The site on putative cysteine repeat modular protein 1 (PbCRM1) from Campylobacter hominis posed a problem of mixed chemistry. Its helices, strands and loops interleave greasy side chains with hydroxyl groups and backbone, so a binder had to cover nonpolar surface without stranding polar atoms.

Target sequence: MIFDELKEKLKLIPIANYAQIAQNGDYLIYDSSSRENANTQIRNFQIILARNTLEMETYSILKELKDMEDKIFRFESERRQTILNGVKSAFITNTLYAYIFSLEIKEKRVC

Starting binder, a 93-residue helical miniprotein: GLSPEEQAQQARQAERAQMLWDINLLVAEAFEGYDELGSEELKAALRPQVEAIEAKYKHFNRVLGENLARGREIYRELRRMLLDLIEDIEAAQ

Predicted complex (target, then binder):
């Protein structure tokens, strides 16, 4: 299932909500699942890169964003459409800053 | 359904996030340009500005989460330093 692939290949920590983010890490929230039609499943995820601002370096952040975006699009395939609906940032705490990738995956159902 | 206090806190956190996002994009532009300079003489001439920006960036990150008013002041200073470096790199090319 695509959730397990995202978790394992991107080395993400699965969580239910932002309150579970207490330290540096790369996290995965499974937001929703719905059926677009008889043949297509839509799943929405958030990938969250949380970083302590005291540990951030001038050269690291852009590379991390580019690397994650590239990794996300490697999940594209003939039966799977990967849609990045946006990247935004937010402070989770006063010192824990996060980049949040809103990800939608459409899959053709396997018979 | 948010209270006025909750709305104000969300606005402050959104402002903090936007300022750090803006700075990080400028840092990426300026330092990529600096690293791509072909002349070691030019790099040496600009190194004091780069080091000042690195120090100010660390200070910004330390203060922004604790003191928004002080964070805004540092944001303006750091943004100006970054724009000046970008301009100097462009002028050297």
């Amino acid at each position: 299932m695509i959730f397990d692939e995202l978790k394992e290949k991107l080395k993400l920590i699965p969580i239910a909500n932002y309150a579970q983010i207490a330290q540096n890490g790369d996290y995965l929230i499974y937001d929703s699942s719905s059926r677009e039609n008889a043949n297509t499943q839509i799943r929405n995820f958030q990938i969250i890169l949380a970083r302590n601002t005291l540990e951030m370096e001038t050269y690291s952040i852009l590379k991390e964003l580019k690397d994650m975006e590239d990794k996300i699009f490697r999940f594209e395939s003939e039966r799977r459409q990967t849609i990045l609906n946006g990247v935004k940032s937010a402070f989770i705490t006063n010192t824990l800053y996060a980049y949040i990738f809103s990800l939608e995956i459409k899959e053709k159902r396997v018979c | 359904g948010l209270s006025p206090e909750e709305q104000a806190q969300q606005a402050r956190q959104a402002e903090r996030a936007q300022m750090l996002w803006d700075i990080n994009l400028l840092v990426a532009e300026a330092f990529e340009g600096y690293d791509e300079l072909g002349s070691e003489e030019l790099k040496a001439a600009l190194r004091p500005q780069v080091e000042a920006i690195e120090a100010k960036y660390k200070h910004f990150n330390r203060v922004l989460g604790e003191n928004l008013a002080r964070g805004r002041e540092i944001y303006r200073e750091l943004r100006r330093m970054l724009l000046d470096l970008i301009e100097d790199i462009e002028a050297a090319q």

All structures and binding outcomes here were computed predictions, not experimental measurements. Replacements were made in the binder, each variant being built on and compared with the current lead.

## Variant 1: position 65

Alanine in place of Gly65 was far superior by the score and became the current lead. In helix 2, glycine's backbone had hydrogen-bonded to target Asn94, whereas alanine only grazed target Asn94 and Thr95. Elsewhere, binder Glu32 gained a salt bridge to target Lys66, while binder Leu20 lost target Met56 and binder Asp35 lost target Tyr59. These trades hardly explained the gain; alanine may have steadied the helix.

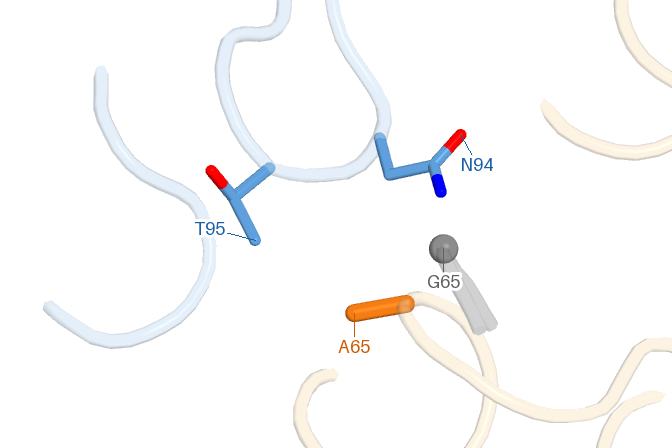
Alanine in place of Gly65 near target Asn94 and Thr95, with the old side chain gray, the new one orange and target residues blue. The close-ups each come from a single predicted structure, whose polar contacts are dashed; some don't hold up in repeat predictions, and the text doesn't count them.

## Variant 2: positions 20, 27 and 65

Valine in place of both Leu20 and Ala65, with isoleucine in place of Val27, sharply decreased predicted affinity. In helix 1, position 20 still met target Phe91 and Tyr97, and position 27 target Thr58. Val65 reached target Leu54 and Thr95, but binder Leu64 lost target Phe91. The added bulk may have nudged helix 2, though no replacement was isolated.

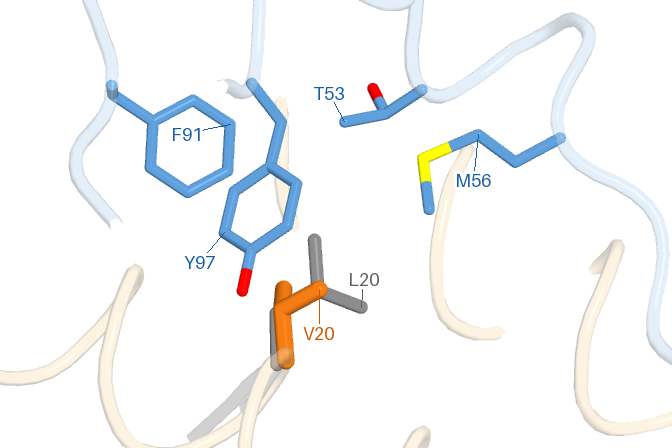
Valine in place of Leu20, with target Thr53, Met56, Phe91 and Tyr97.

## Variant 3: positions 27, 61 and 65

With isoleucine in place of Val27, histidine in place of Asn61 and glycine in place of Ala65, binding was much less likely, by the model. No reliable arrangement emerged. Asn61 in helix 2 had hydrogen-bonded to the backbone of target Thr53, a geometry that a ring might not reproduce, and restoring glycine also undid the earlier improvement.

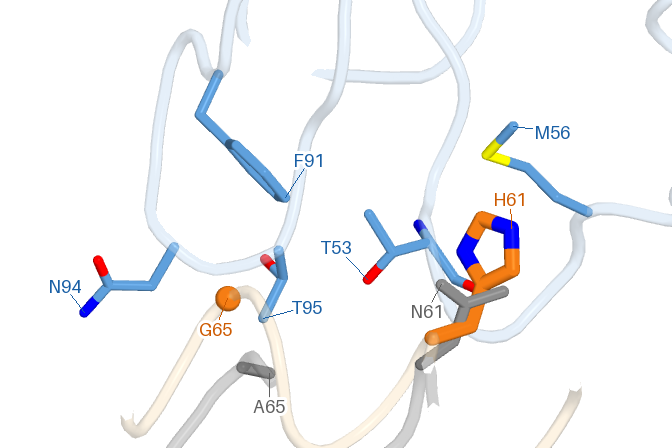
Histidine in place of Asn61 and glycine in place of Ala65, with target Thr53, Asn94 and Thr95.

## Variant 4: positions 17, 32 and 62

Leucine in place of both Ala17 and Arg62, with asparagine in place of Glu32, was expected to hurt badly. The complex could not be modelled with confidence. Ala17 in helix 1 had nestled against target Ala90 and Phe91, its backbone bonding to target Tyr97, so leucine may have been too large. Glu32's salt bridge and Arg62's contact with target Leu54 were also at stake.

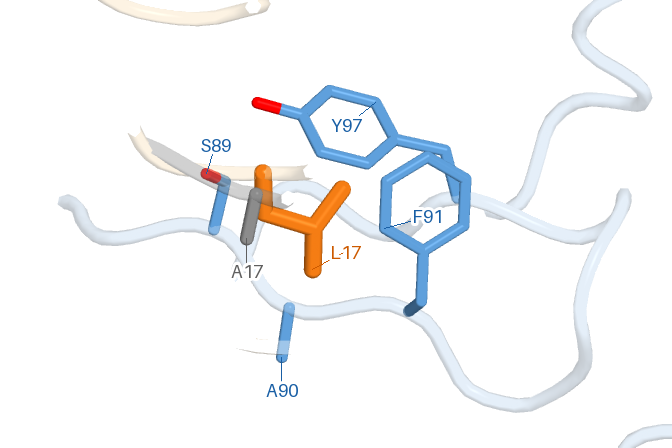
Leucine in place of Ala17, laid onto the earlier design's pose, with target Ala90, Phe91 and Tyr97.

## Variant 5: position 24

Leucine in place of Asn24 was predicted to weaken binding greatly. This helix 1 position exchanged a hydrogen bond to target Tyr99 for packing against target Met56, Ile61 and Tyr99. Binder Trp21 shifted from target Val87 toward target Leu65, binder Tyr57 lost target Met56, and binder Gln13 bonded to target Asn94. In this setting, leucine seemed to disturb its neighbors' fit.

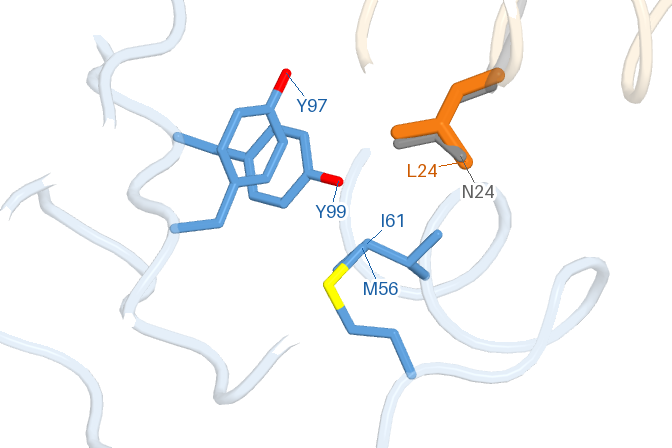
Leucine in place of Asn24, with target Met56, Ile61 and Tyr99.

## Variant 6: positions 27, 59 and 61

Isoleucine in place of Val27, arginine in place of His59 and leucine in place of Asn61 gave a variant inferior by the score. Position 27 kept target Thr58, and position 59 had no lasting contact either way. Leu61 still rested on target Thr53 but could not hydrogen-bond to its backbone, a plausible cost. Binder Tyr57 also lost target Met56.

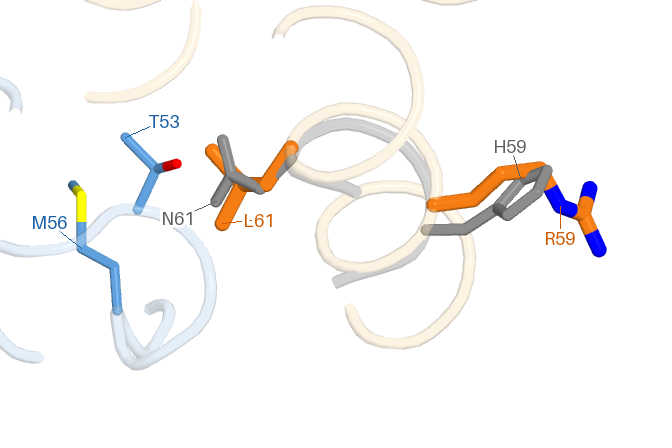
Leucine in place of Asn61 and arginine in place of His59, with target Thr53 and Met56.

## Variant 7: positions 20, 21 and 61

Predicted affinity fell steeply with alanine in place of Leu20, isoleucine in place of Trp21 and glutamine in place of Asn61. The binder's placement became uncertain. In helix 1, Leu20 had covered target Phe91 and Tyr97, and Trp21 had spanned target Val87, Ser89 and Tyr99. Shrinking both probably left the strands underpacked, while the bond to target Thr53 was also at risk.

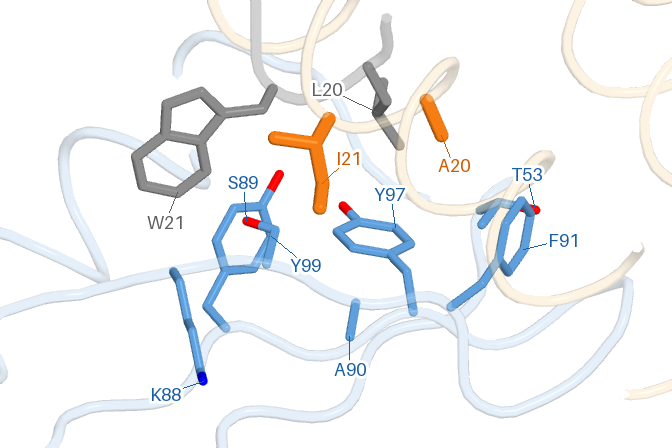
Isoleucine in place of Trp21 and alanine in place of Leu20, with target Ser89, Phe91, Tyr97 and Tyr99.

## Variant 8: positions 16, 17 and 62

Aspartate in place of Arg16, isoleucine in place of Ala17 and glutamate in place of Arg62 were far inferior by the score. No dependable complex resulted. Arg16 had lain against target Phe91 and Asn94, bonding to the latter's backbone. A short acid would struggle to imitate that, though crowding at position 17 or charge reversal at 62 could equally have contributed.

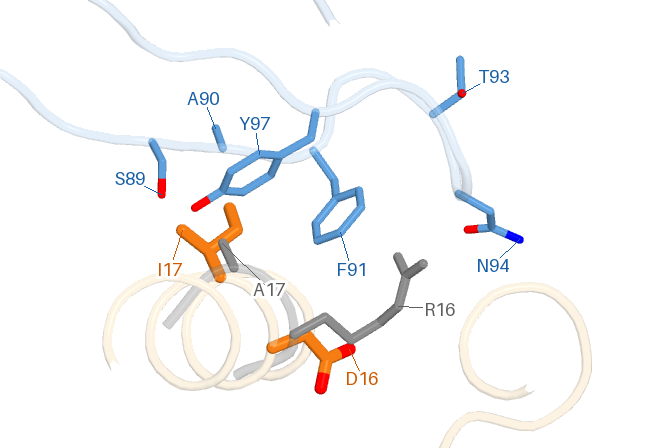
Isoleucine in place of Ala17 and aspartate in place of Arg16, laid onto the earlier design's pose, with target Ala90, Phe91 and Asn94.

## Variant 9: positions 24, 25 and 57

Leucine in place of Asn24, glutamine in place of Leu25 and phenylalanine in place of Tyr57 were predicted to strengthen binding, and all three entered the current lead. Leu24 now leaned only on target Tyr99, while Gln25 made no lasting contact. Phe57 in helix 2 kept target Met56 and Thr58 and added target Glu57. Binder Gln13 bonded to target Asn94, and binder Asp35 regained target Tyr59.

Since Leu24 alone had been unfavorable, its companions mattered. Removing the hydroxyl at position 57 may have accommodated it, but a role for Gln25 could not be excluded.

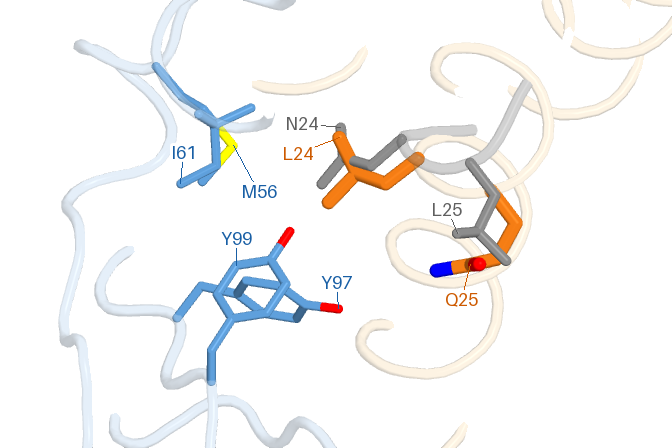
Leucine in place of Asn24 and glutamine in place of Leu25, with target Met56, Ile61 and Tyr99.

## Variant 10: position 61

Glutamine in place of Asn61 made binding far less likely, by the model. One extra methylene left the binder without a credible position. The amide was retained, which suggested that bonding to the backbone of target Thr53 depended on asparagine's exact reach.

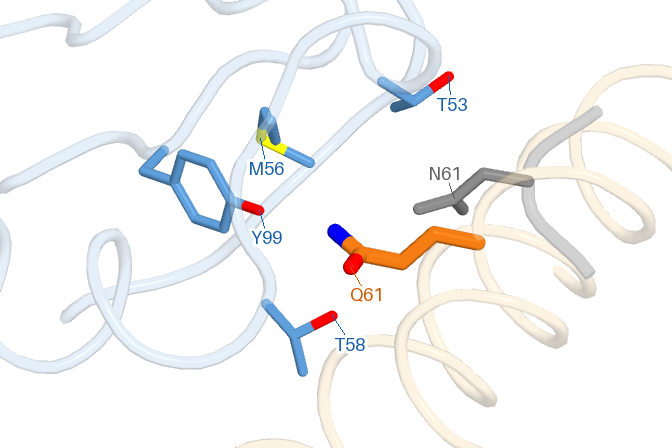
Glutamine in place of Asn61, with target Thr53, Met56 and Thr58.

## Variant 11: position 67

Aspartate in place of Asn67 left predicted affinity essentially unchanged and was not kept. Neither side chain at this loop position engaged the target steadily, so the new charge apparently had little to act on.

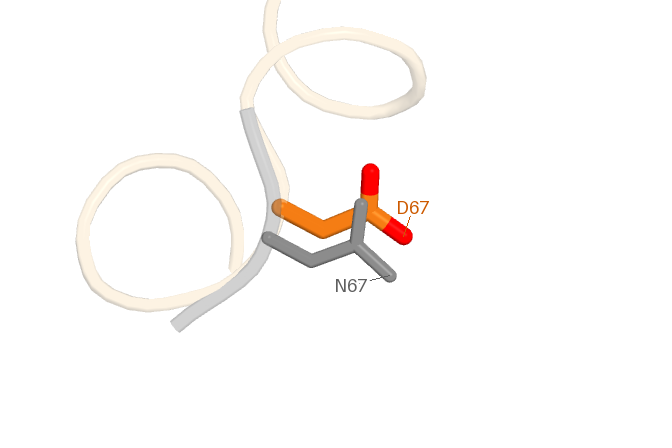
Aspartate in place of Asn67, with no target residue near enough to draw.

## Variant 12: position 21

Valine in place of Trp21 was expected to hurt severely. The model no longer settled on a bound arrangement. Tryptophan had bridged target Val87, Ser89 and Tyr99, with its backbone bonded to target Tyr97. A small branched side chain presumably could not replace that broad ring.

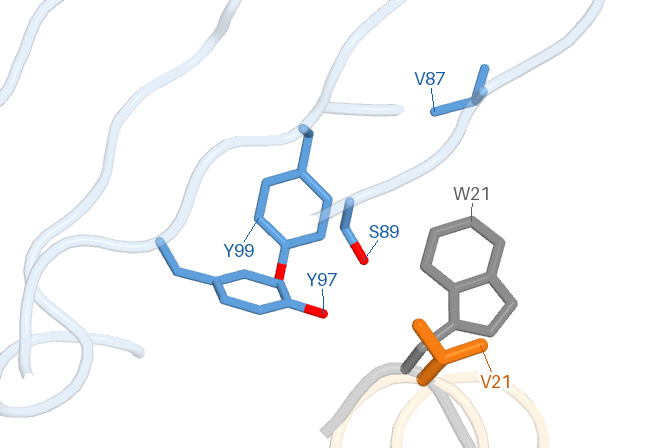
Valine in place of Trp21, with target Val87, Ser89, Tyr97 and Tyr99.

## Variant 13: positions 13, 16 and 34

Leucine in place of Gln13, valine in place of Arg16 and methionine in place of Tyr34 greatly decreased predicted affinity. The docking was unreliable. Leucine lacked the amide that had bonded to target Asn94, and valine lacked the length that had reached target Phe91. Tyr34 had merely brushed target Tyr59, making it a less obvious suspect.

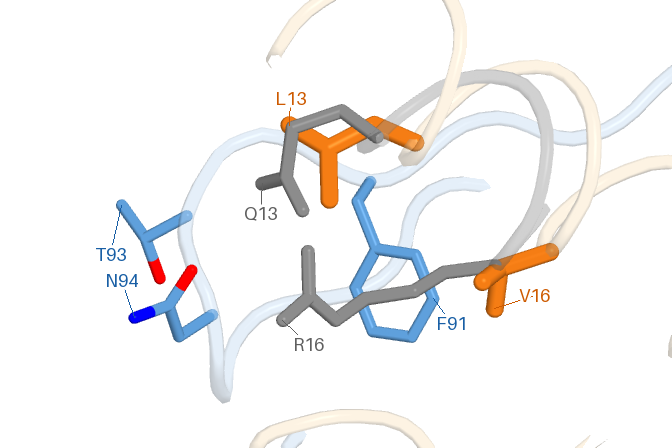
Leucine in place of Gln13 and valine in place of Arg16, with target Phe91, Thr93 and Asn94.

## Variant 14: positions 17, 20 and 62

Valine in place of Ala17, phenylalanine in place of Leu20 and leucine in place of Arg62 were predicted to weaken binding substantially. No trustworthy structure was obtained. Enlarging both helix 1 residues beside target Phe91 may have overfilled the space, although Arg62, which had touched target Leu54, changed too.

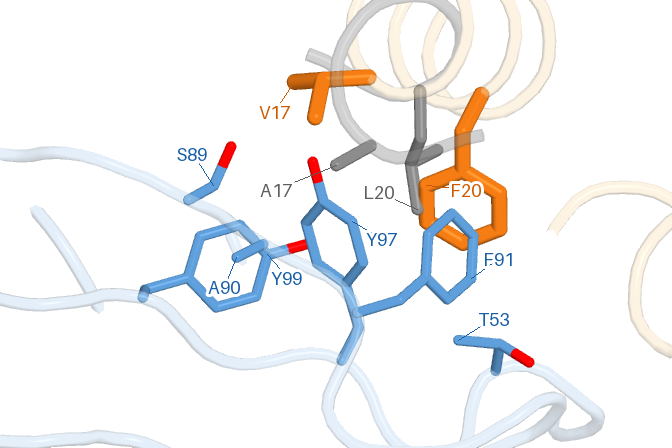
Phenylalanine in place of Leu20 and valine in place of Ala17, with target Ala90, Phe91 and Tyr97.

## Variant 15: positions 58, 61 and 62

With arginine in place of Lys58, aspartate in place of Asn61 and glutamate in place of Arg62, the variant was far inferior by the score. Its bound geometry was unresolved. Lys58 had only skimmed target Met56 and Glu57. Aspartate matched asparagine's size but lacked its hydrogen-bond donor, and two new acids near target Glu57 may have added repulsion.

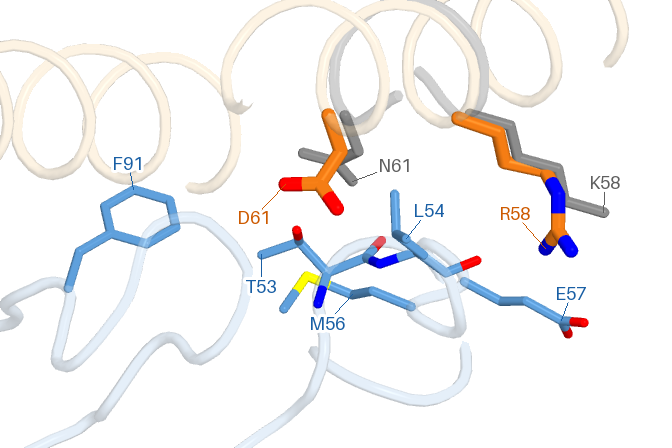
Aspartate in place of Asn61 and arginine in place of Lys58, laid onto the earlier design's pose, with target Thr53, Met56 and Glu57.

## Variant 16: positions 14, 46 and 78

Glutamate in place of Ala14, phenylalanine in place of Leu46 and tyrosine in place of Leu78 increased predicted affinity, and all were kept. These positions, one in each helix, had no steady target contact before or after, so any effect was presumably indirect. Binder Phe31 gained target Leu62, and binder Glu54 met target Glu57 and bonded to the backbone of target Thr58. Binder Asp35 lost target Tyr59, and binder Arg62 lost target Leu54.

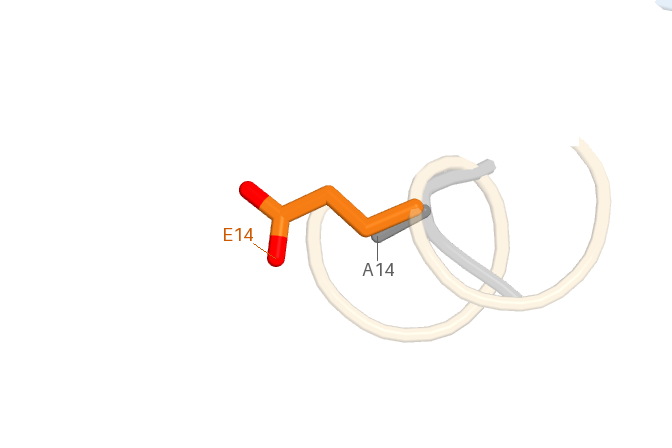
Glutamate in place of Ala14, with no target residue near enough to draw.

## What the predictions favored

Variant 16 was the best overall, far superior to the start by the score and with a confidently modelled interface. It carried Glu14, Leu24, Gln25, Phe46, Phe57, Ala65 and Tyr78.

Final binder: GLSPEEQAQQARQEERAQMLWDILQLVAEAFEGYDELGSEELKAAFRPQVEAIEAKFKHFNRVLAENLARGREIYREYRRMLLDLIEDIEAAQ

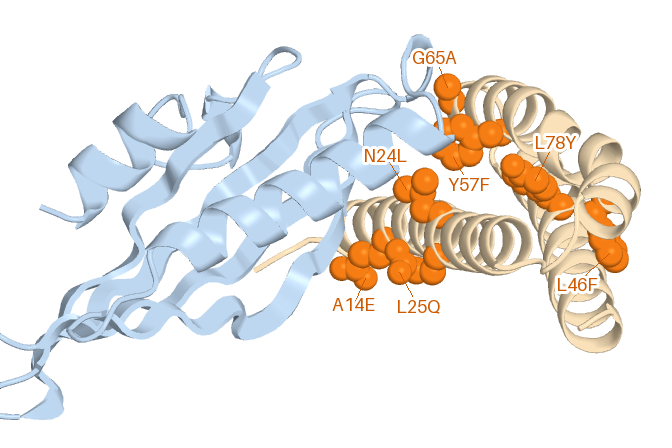
The final complex, with the target pale blue, the binder pale orange and side chains differing from the start as orange spheres.

The predictions favored a closely fitted helix 1: long Arg16, small Ala17 and medium-sized Leu20 around target Phe91, and broad Trp21 across target Val87, Ser89 and Tyr99. Nonpolar Val27, Ala28 and Phe31 covered the target's helical patch at Thr58, Tyr59 and Leu62. Leu24 on target Tyr99 was favored only when accompanied by Gln25 and Phe57.

In helix 2, they favored a short amide at position 61 for the backbone of target Thr53, and alanine at 65. Phe57 against target Met56, Leu64 against target Phe91 and Glu54 bonding to target Thr58 completed the interface.

The clearest things to avoid were shrinking Trp21, lengthening Asn61 and introducing Leu24 alone. Enlarging Ala17, resizing Leu20, shortening Arg16 and replacing Val27 or Arg62 also looked unfavorable, though each was tried only in combination.